A tyrosine on one strand of the PqqD family protein from Alicyclobacillus fastidiosus is the landmark of this site, where a loop and two helices of a 76-residue minibinder converge. The binder also pairs a strand with the target's sheet and reaches the neighbouring helices.

Target sequence: MADQFKISPHLEVVEADDEWIVLNASNYTITKLNKSGGQILSLLKNPASLRGMVDHLRDQYANVDQHTESEISAFLQELLEIGLVEPVNS

Starting binder: ESAVKAILRAIYRLAEKAGGFPAVESKSFFPIHLYIPPGPPSKEARERLRNAKNPEEKARVAFEIFQESLEAARKQ

Predicted complex (target, then binder):
Amino acid sequence: MADQFKISPHLEVVEADDEWIVLNASNYTITKLNKSGGQILSLLKNPASLRGMVDHLRDQYANVDQHTESEISAFLQELLEIGLVEPVNS
Amino acid sequence: ESAVKAILRAIYRLAEKAGGFPAVESKSFFPIHLYIPPGPPSKEARERLRNAKNPEEKARVAFEIFQESLEAARKQ
């Protein structure tokens, strides 16, 4: 049922050149993401599913790896673990 | 915001000089570089961050917290 996700509250997000820098004011951590990772995080400003994340990246990048869903899923799990993303409850 | 961007970039560069962010799963299409301060911020630092009313103030206080944390870590 809860297969949608969104960014956690209290993040300060800044794109600097081709990097994304995220301050998590809740746990005082700083995270750097590449451009593709930052675009996923930006998409999650509104609740989105894994499929929605995959579709968004395929629209943005013509040569996305055929293992893209697996890599996005692993990335999402890492974001959940470090507190940048939380599941949406129903 | 230009000022917020400059402050957050300065924090990143301080962490990089201190030995860099840990790289996890370097073969990942989405590499993540995470910096965790060596210990919790002081009560005073937490209050300053909580009382910050806008992103620029939050970024300035965060800079102070990480700068202090990095200096303390280097003394060890």

Every structure and binding outcome here comes from computation, not measurement. Each design changes the reference, meaning the best binder so far.

How does E25R/F30V affect binding? The binder's Glu25 grazes target Glu78, while its loop residue Phe30 nestles among the target's Ser36, Gly37, Leu57, Glu71, Ile72 and Phe75. Predicted binding is impaired, and the reference stands. No reliable pose emerges, but valine may be too short to fill the space between these helices.

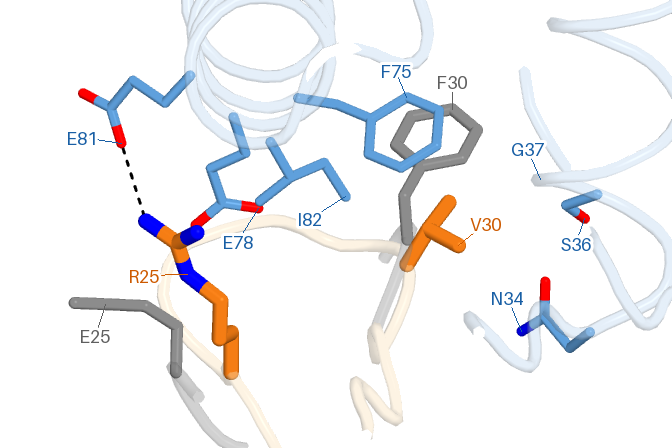
E25R/F30V, with old side chains gray, new ones orange, and target residues, including Ser36, Phe75 and Glu78, blue. The close-ups each come from a single predicted structure, whose polar contacts are dashed; some don't hold up in repeat predictions, and the text doesn't count them.

Would F30V/I32G disrupt binding? Phe30 sits against the target's helices, and the binder's strand residue Ile32 touches target Leu33, Phe75 and Glu78. Yes, binding is predicted to suffer, and neither change is kept. The pose is uncertain, though trimming both side chains probably leaves hydrophobic surface uncovered.

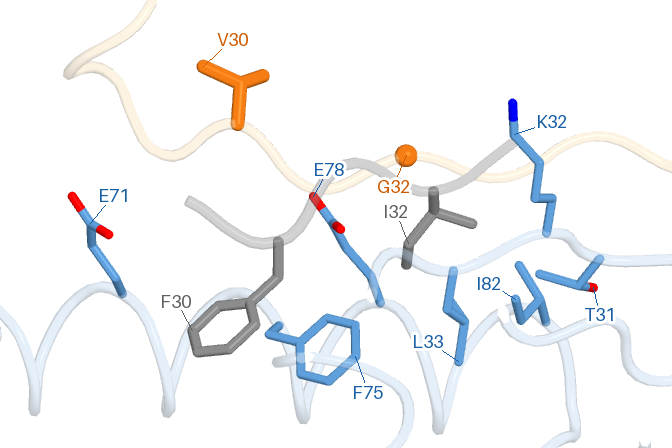
F30V/I32G overlaid on the reference pose, near target Leu33, Phe75 and Glu78.

Does binding go down after Y35D/K58P? The binder's Tyr35 pairs its backbone with target Ile30, and Lys58, in its third helix, forms a salt bridge with target Glu12. Yes, predicted binding falls steeply, and the pair is dropped. The model cannot place this binder reliably. Aspartate suits strands poorly, and proline removes the charge and may distort the helix, so either could be responsible.

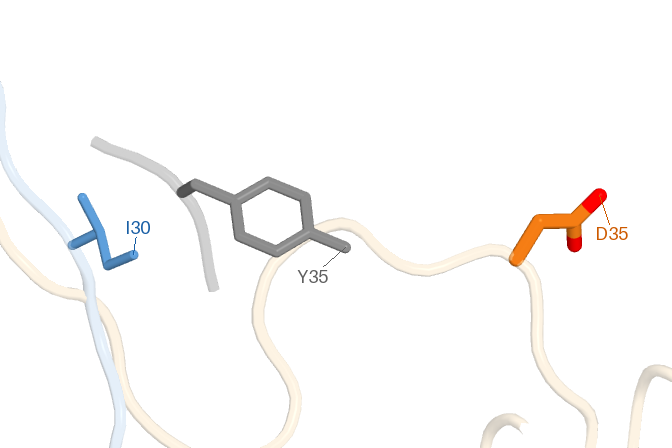
Y35D overlaid on the reference pose, beside target Ile30.

Following I36P, how does the binder compare with the reference? Ile36 lies just past the binder's pairing strand and rests on target Thr29. The design is predicted to bind far worse, so isoleucine stays. There is no dependable pose, but proline lacks an amide hydrogen and constrains the preceding residue, which could upset the adjacent strand pairing.

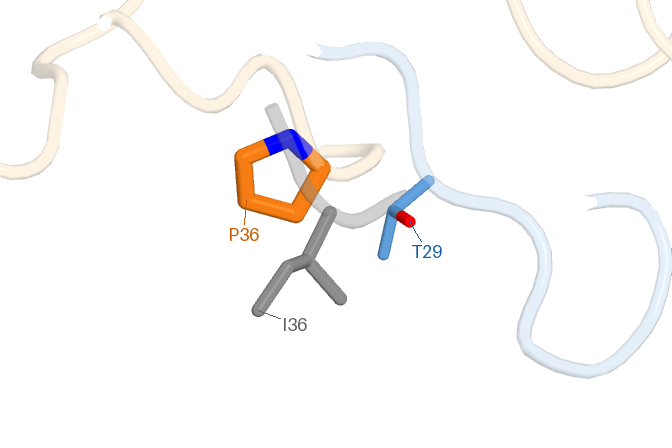
I36P beside target Thr29.

What does Y35F/A62K do to affinity? Binder Tyr35 hydrogen-bonds through its backbone to target Ile30, and Ala62, in the binder's third helix, touches target Leu23. The pair lowers predicted affinity and is set aside. The geometry is unresolved. Placing a charge against leucine seems costlier than losing a hydroxyl, though the two effects are not separated.

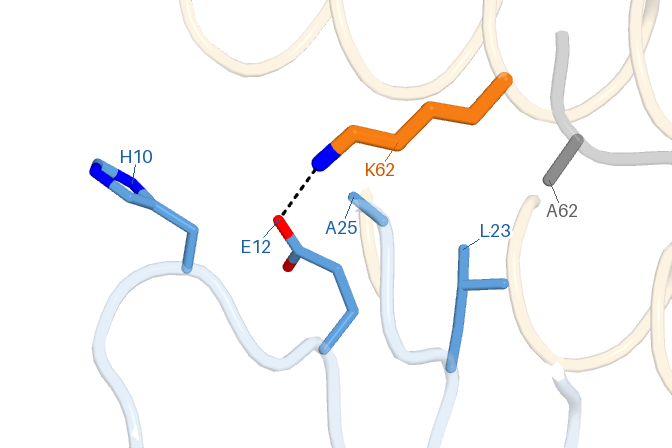
A62K near target Glu12, Leu23 and Ala25.

What is the verdict on E25R/L70A? Glu25, on the binder's first strand, only brushes target Glu78, and Leu70, in its third helix, has no lasting target contact. The pair is predicted to be beneficial and gives the new reference. Arg25 forms a salt bridge with target Glu81, while Ala70 still makes no steady contact. A positive charge plausibly suits this acidic target helix, although L70A may contribute.

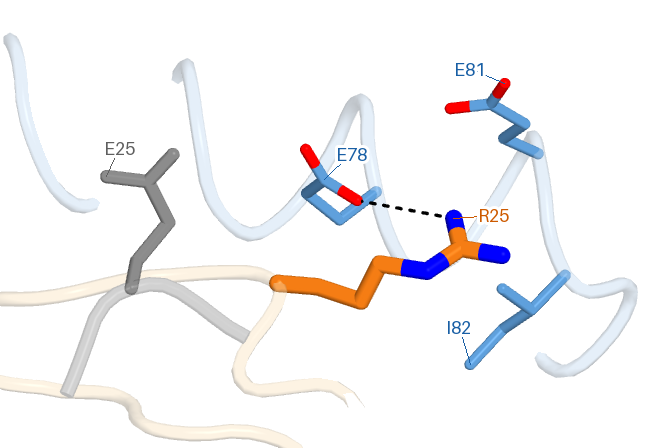
E25R near target Glu78, Glu81 and Ile82, with the two binders superimposed.

How would you characterise binding after Y12M? Tyr12, in the binder's first helix, lies against target Ile21 and Lys32. Predicted binding improves, and the change carries forward. Met12 keeps the contact with Ile21 but leaves Lys32, and a salt bridge seen in the starting model, from binder Arg9 to target Asp17, reappears. Flexible methionine may let the helix settle more comfortably on the sheet.

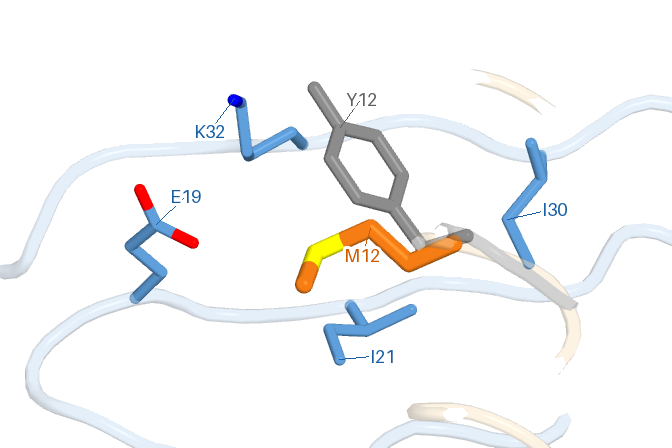
Y12M near target Ile21, Ile30 and Lys32.

Would A62M disrupt binding? The binder's Ala62 touches target Leu23. No, the change enhances predicted binding and joins the reference. Met62 spans target Leu23, Tyr28, Thr29 and Ile30, and binder Met12 now meets Ile30 too. A long nonpolar side chain apparently fills spare room, outweighing losses elsewhere that include the hydrogen bond from binder Lys5 to the backbone of target Glu15.

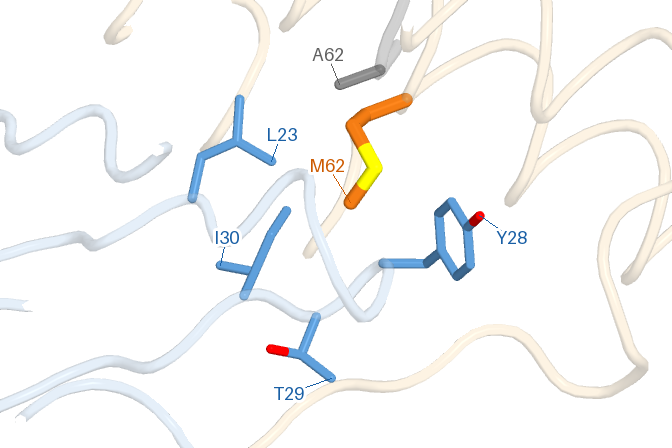
A62M with target Leu23, Tyr28, Thr29 and Ile30.

After V4L/K5M, does binding go down? Val4 and Lys5, early in the binder's first helix, both touch target Val14. No, predicted binding goes up, and both changes are kept. Leu4 stays on Val14, while Met5 touches it and extends to target Ile21. The larger leucine or the removal of a charge may suit this hydrophobic patch, but neither change can take the credit alone.

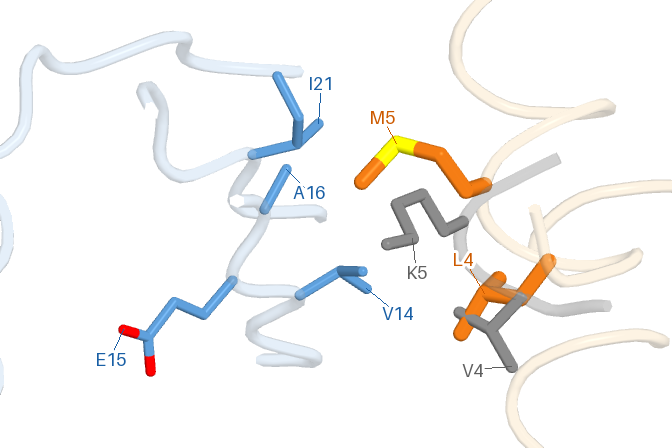
V4L/K5M near target Val14, Ala16 and Ile21.

How does a design with I65L compare with the reference? Ile65, in the binder's third helix, makes only glancing contact with target Tyr28. The design is predicted to bind comparably, and the reference keeps isoleucine. Leu65 rests more fully against the tyrosine, but that extra contact brings no evident benefit.

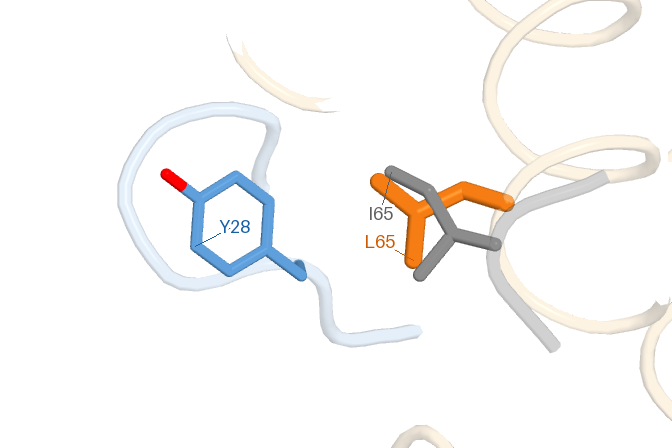
I65L beside target Tyr28.

What happens to affinity with L34D/I36F? The binder's Leu34, on the pairing strand, and Ile36 both lean on target Thr29. Predicted affinity drops sharply, and the design is discarded. Asp34 touches target Ile82 instead, Phe36 stays on Thr29, and binder Phe30 loses contact with target Ile40. A carboxylate against isoleucine is a likely cost, though the bulkier ring could also interfere.

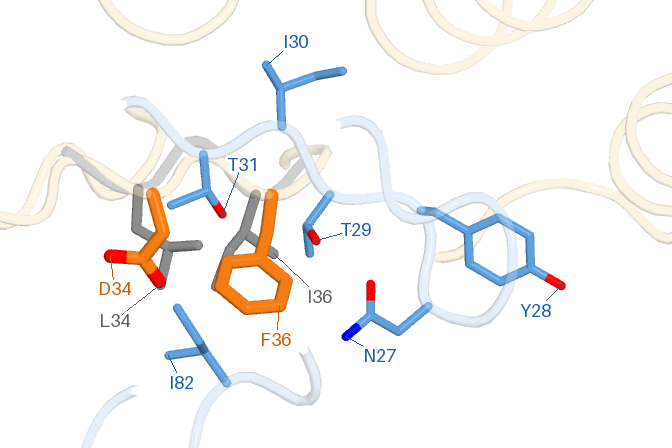
L34D/I36F near target Thr29, Thr31 and Ile82.

What is the verdict on P37V/M62K? The binder's loop residue Pro37 rests on target Tyr28, and its Met62 lies across target Leu23, Tyr28 and Thr29. The pair is predicted to be strongly detrimental, and the reference is unchanged. No trustworthy pose is available. As with Y35F/A62K, lysine may bring a charge into a largely nonpolar space, though losing proline could also loosen the loop.

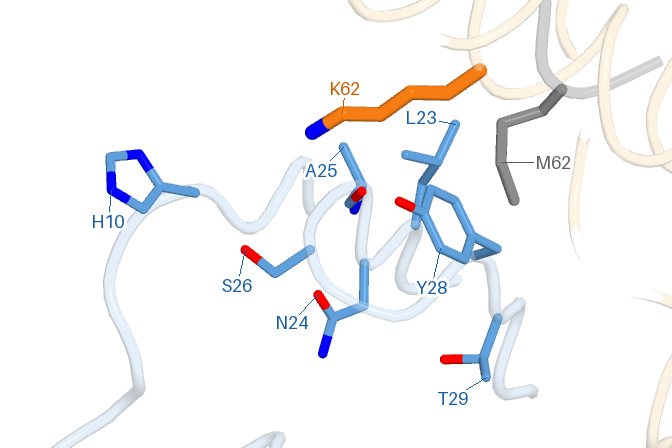
M62K overlaid on the reference pose, near target Leu23, Tyr28 and Thr29.

What is the binding outcome of L8S/R25Y? Leu8, in the binder's first helix, covers target Val14, Ile21 and Leu23, while binder Arg25 pairs with target Glu78 in the current reference. Predicted binding is badly impaired, so both residues stay as they are. Ser8 retains only Ile21, and Tyr25 lies against target Ala74 and Glu78 without a salt bridge. Lost hydrophobic cover and lost charge pairing may both matter.

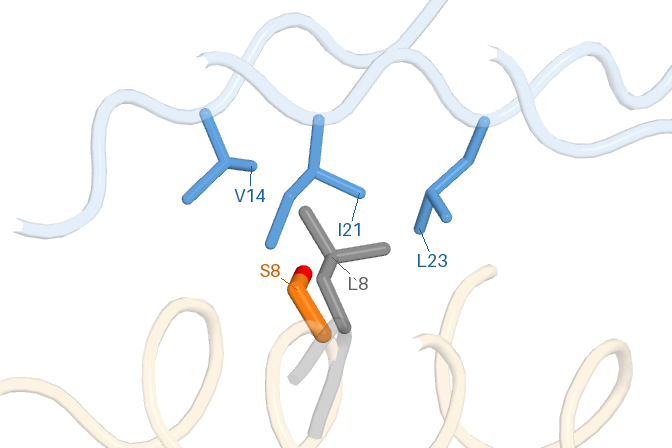
L8S near target Val14, Ile21 and Leu23, with the two binders superimposed.

Would I11K/M12L disrupt binding? In the binder's first helix, Ile11 touches target Ile30, and Met12 touches target Ile21 and Ile30. Yes, the predicted disruption is severe, and the reference holds. Lys11 finds no stable partner, Leu12 keeps only Ile30, and binder Leu8 and Met62 both leave target Leu23. Binder Arg9 gains a salt bridge with target Asp18, which apparently cannot offset the loosened hydrophobic cluster.

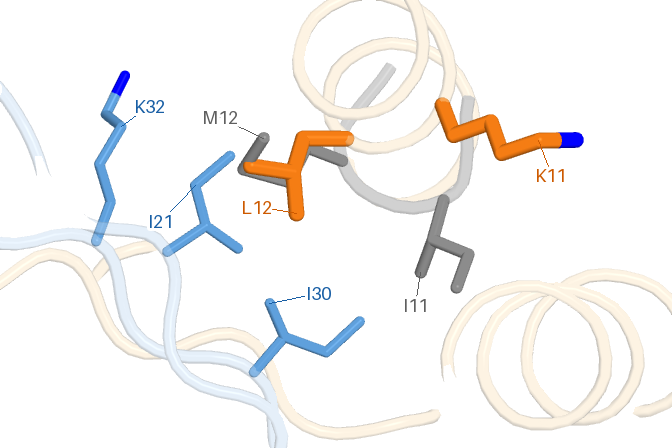
I11K/M12L near target Ile21, Ile30 and Lys32.

Does binding go down after M5N? The binder's Met5 lies on target Val14 and Ile21. No, predicted binding stays about level, and the reference keeps methionine. Asn5 touches only Val14, while binder Arg9 picks up a contact with Ile21. Methionine therefore seems dispensable here, and the earlier gain from V4L/K5M may owe more to adding leucine or removing lysine.

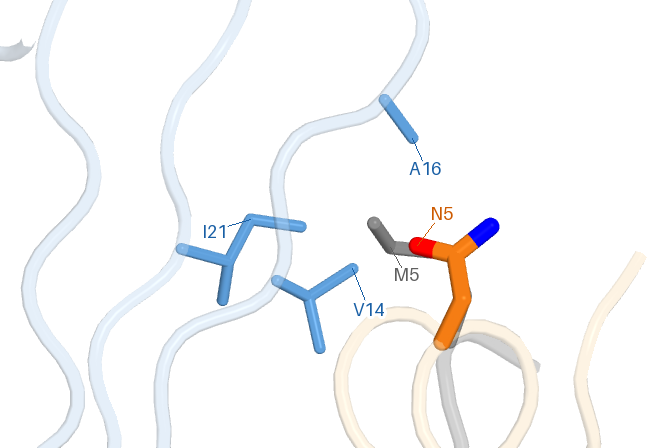
M5N near target Val14, Ala16 and Ile21.

Following P31S/P37W, how does the binder compare with the reference? These two prolines flank the binder's pairing strand, with Pro31 against target Asn34 and Pro37 against target Tyr28. The design is predicted to bind far worse, and both prolines remain. Ser31 gains backbone hydrogen bonding with Asn34, but Trp37 has no lasting target contact, and binder Met62 leaves target Thr29. The new hydrogen bonds seem unable to repay the lost packing or the lost rigidity of the loops.

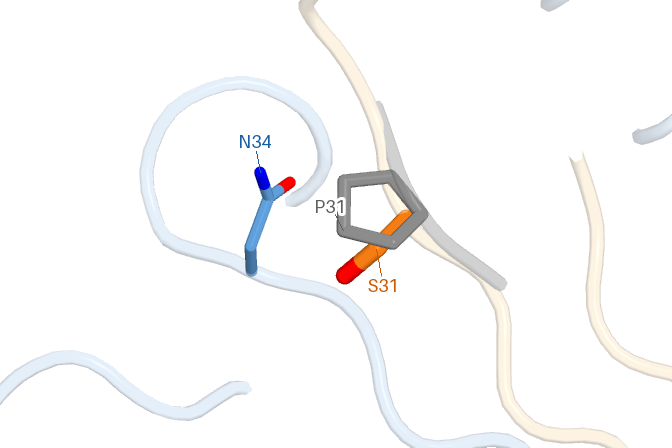
P31S beside target Asn34.

What does L34S/Y35R do to affinity? On the binder's pairing strand, Leu34 touches target Thr29, and Tyr35 both rests on target Ile30 and pairs with its backbone. The changes greatly lower predicted affinity and are not kept. Ser34 hydrogen-bonds to target Thr31, while Arg35 keeps the backbone pairing but no longer covers Ile30. Binder Met12 also leaves target Ile21, and binder Met62 leaves target Thr29. Strand pairing probably needs the support of nonpolar side chains, though either change could dominate.

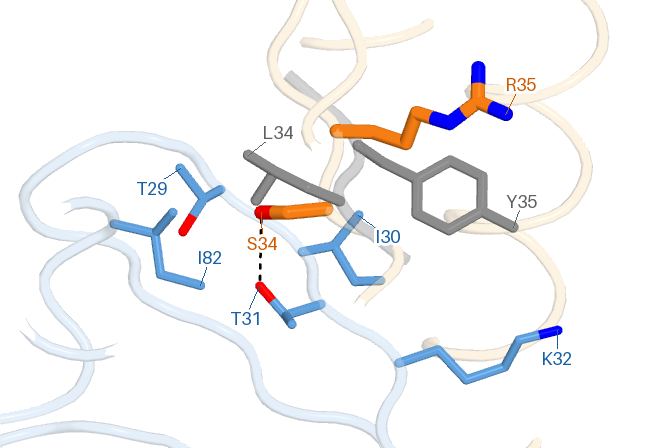
L34S/Y35R near target Thr29, Ile30 and Thr31.

The best design overall carries V4L/K5M/Y12M/E25R/A62M/L70A. It is predicted to bind far better than the starting binder, and its interface is modelled with confidence.

Final binder: ESALMAILRAIMRLAEKAGGFPAVRSKSFFPIHLYIPPGPPSKEARERLRNAKNPEEKARVMFEIFQESAEAARKQ

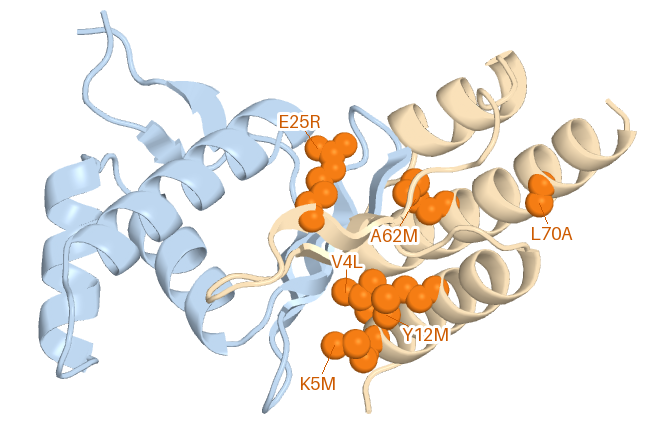
The final complex, with the target pale blue, the binder pale orange, and side chains that differ from the start shown as orange spheres.

For this target, the predictions favor a paired strand with hydrophobic packing on either side. Binder His33 and Tyr35 bond to the backbone of target Lys32 and Ile30. Toward the target's helices, the binder's aromatic Phe30 and branched Ile32 cover the surface around target Phe75. At the strand's other end, nonpolar Leu34 and Ile36 meet target Thr29, and Pro37 meets target Tyr28.

Across the target's sheet, the predictions favor nonpolar side chains at binder positions 4, 8, 11, 12 and 62, covering target Val14, Ile21, Leu23 and Ile30. Methionine at 12 and at 62 has the clearest support, since each improves predicted binding as a single change. Around this core, positive binder residues meet target glutamates: Arg9 with Glu19, Arg25 with Glu78 or Glu81, and Lys58 with Glu12. Binder position 5 tolerates asparagine, and position 65 tolerates leucine.

The predictions disfavor proline at binder position 36. With less certainty, because the changes come in pairs, they also disfavor smaller side chains at 8, 30 and 32, lysine at 11 or 62, polar or charged replacements for Leu34, charged replacements for Tyr35, proline at 58, and the loss of the prolines flanking the strand.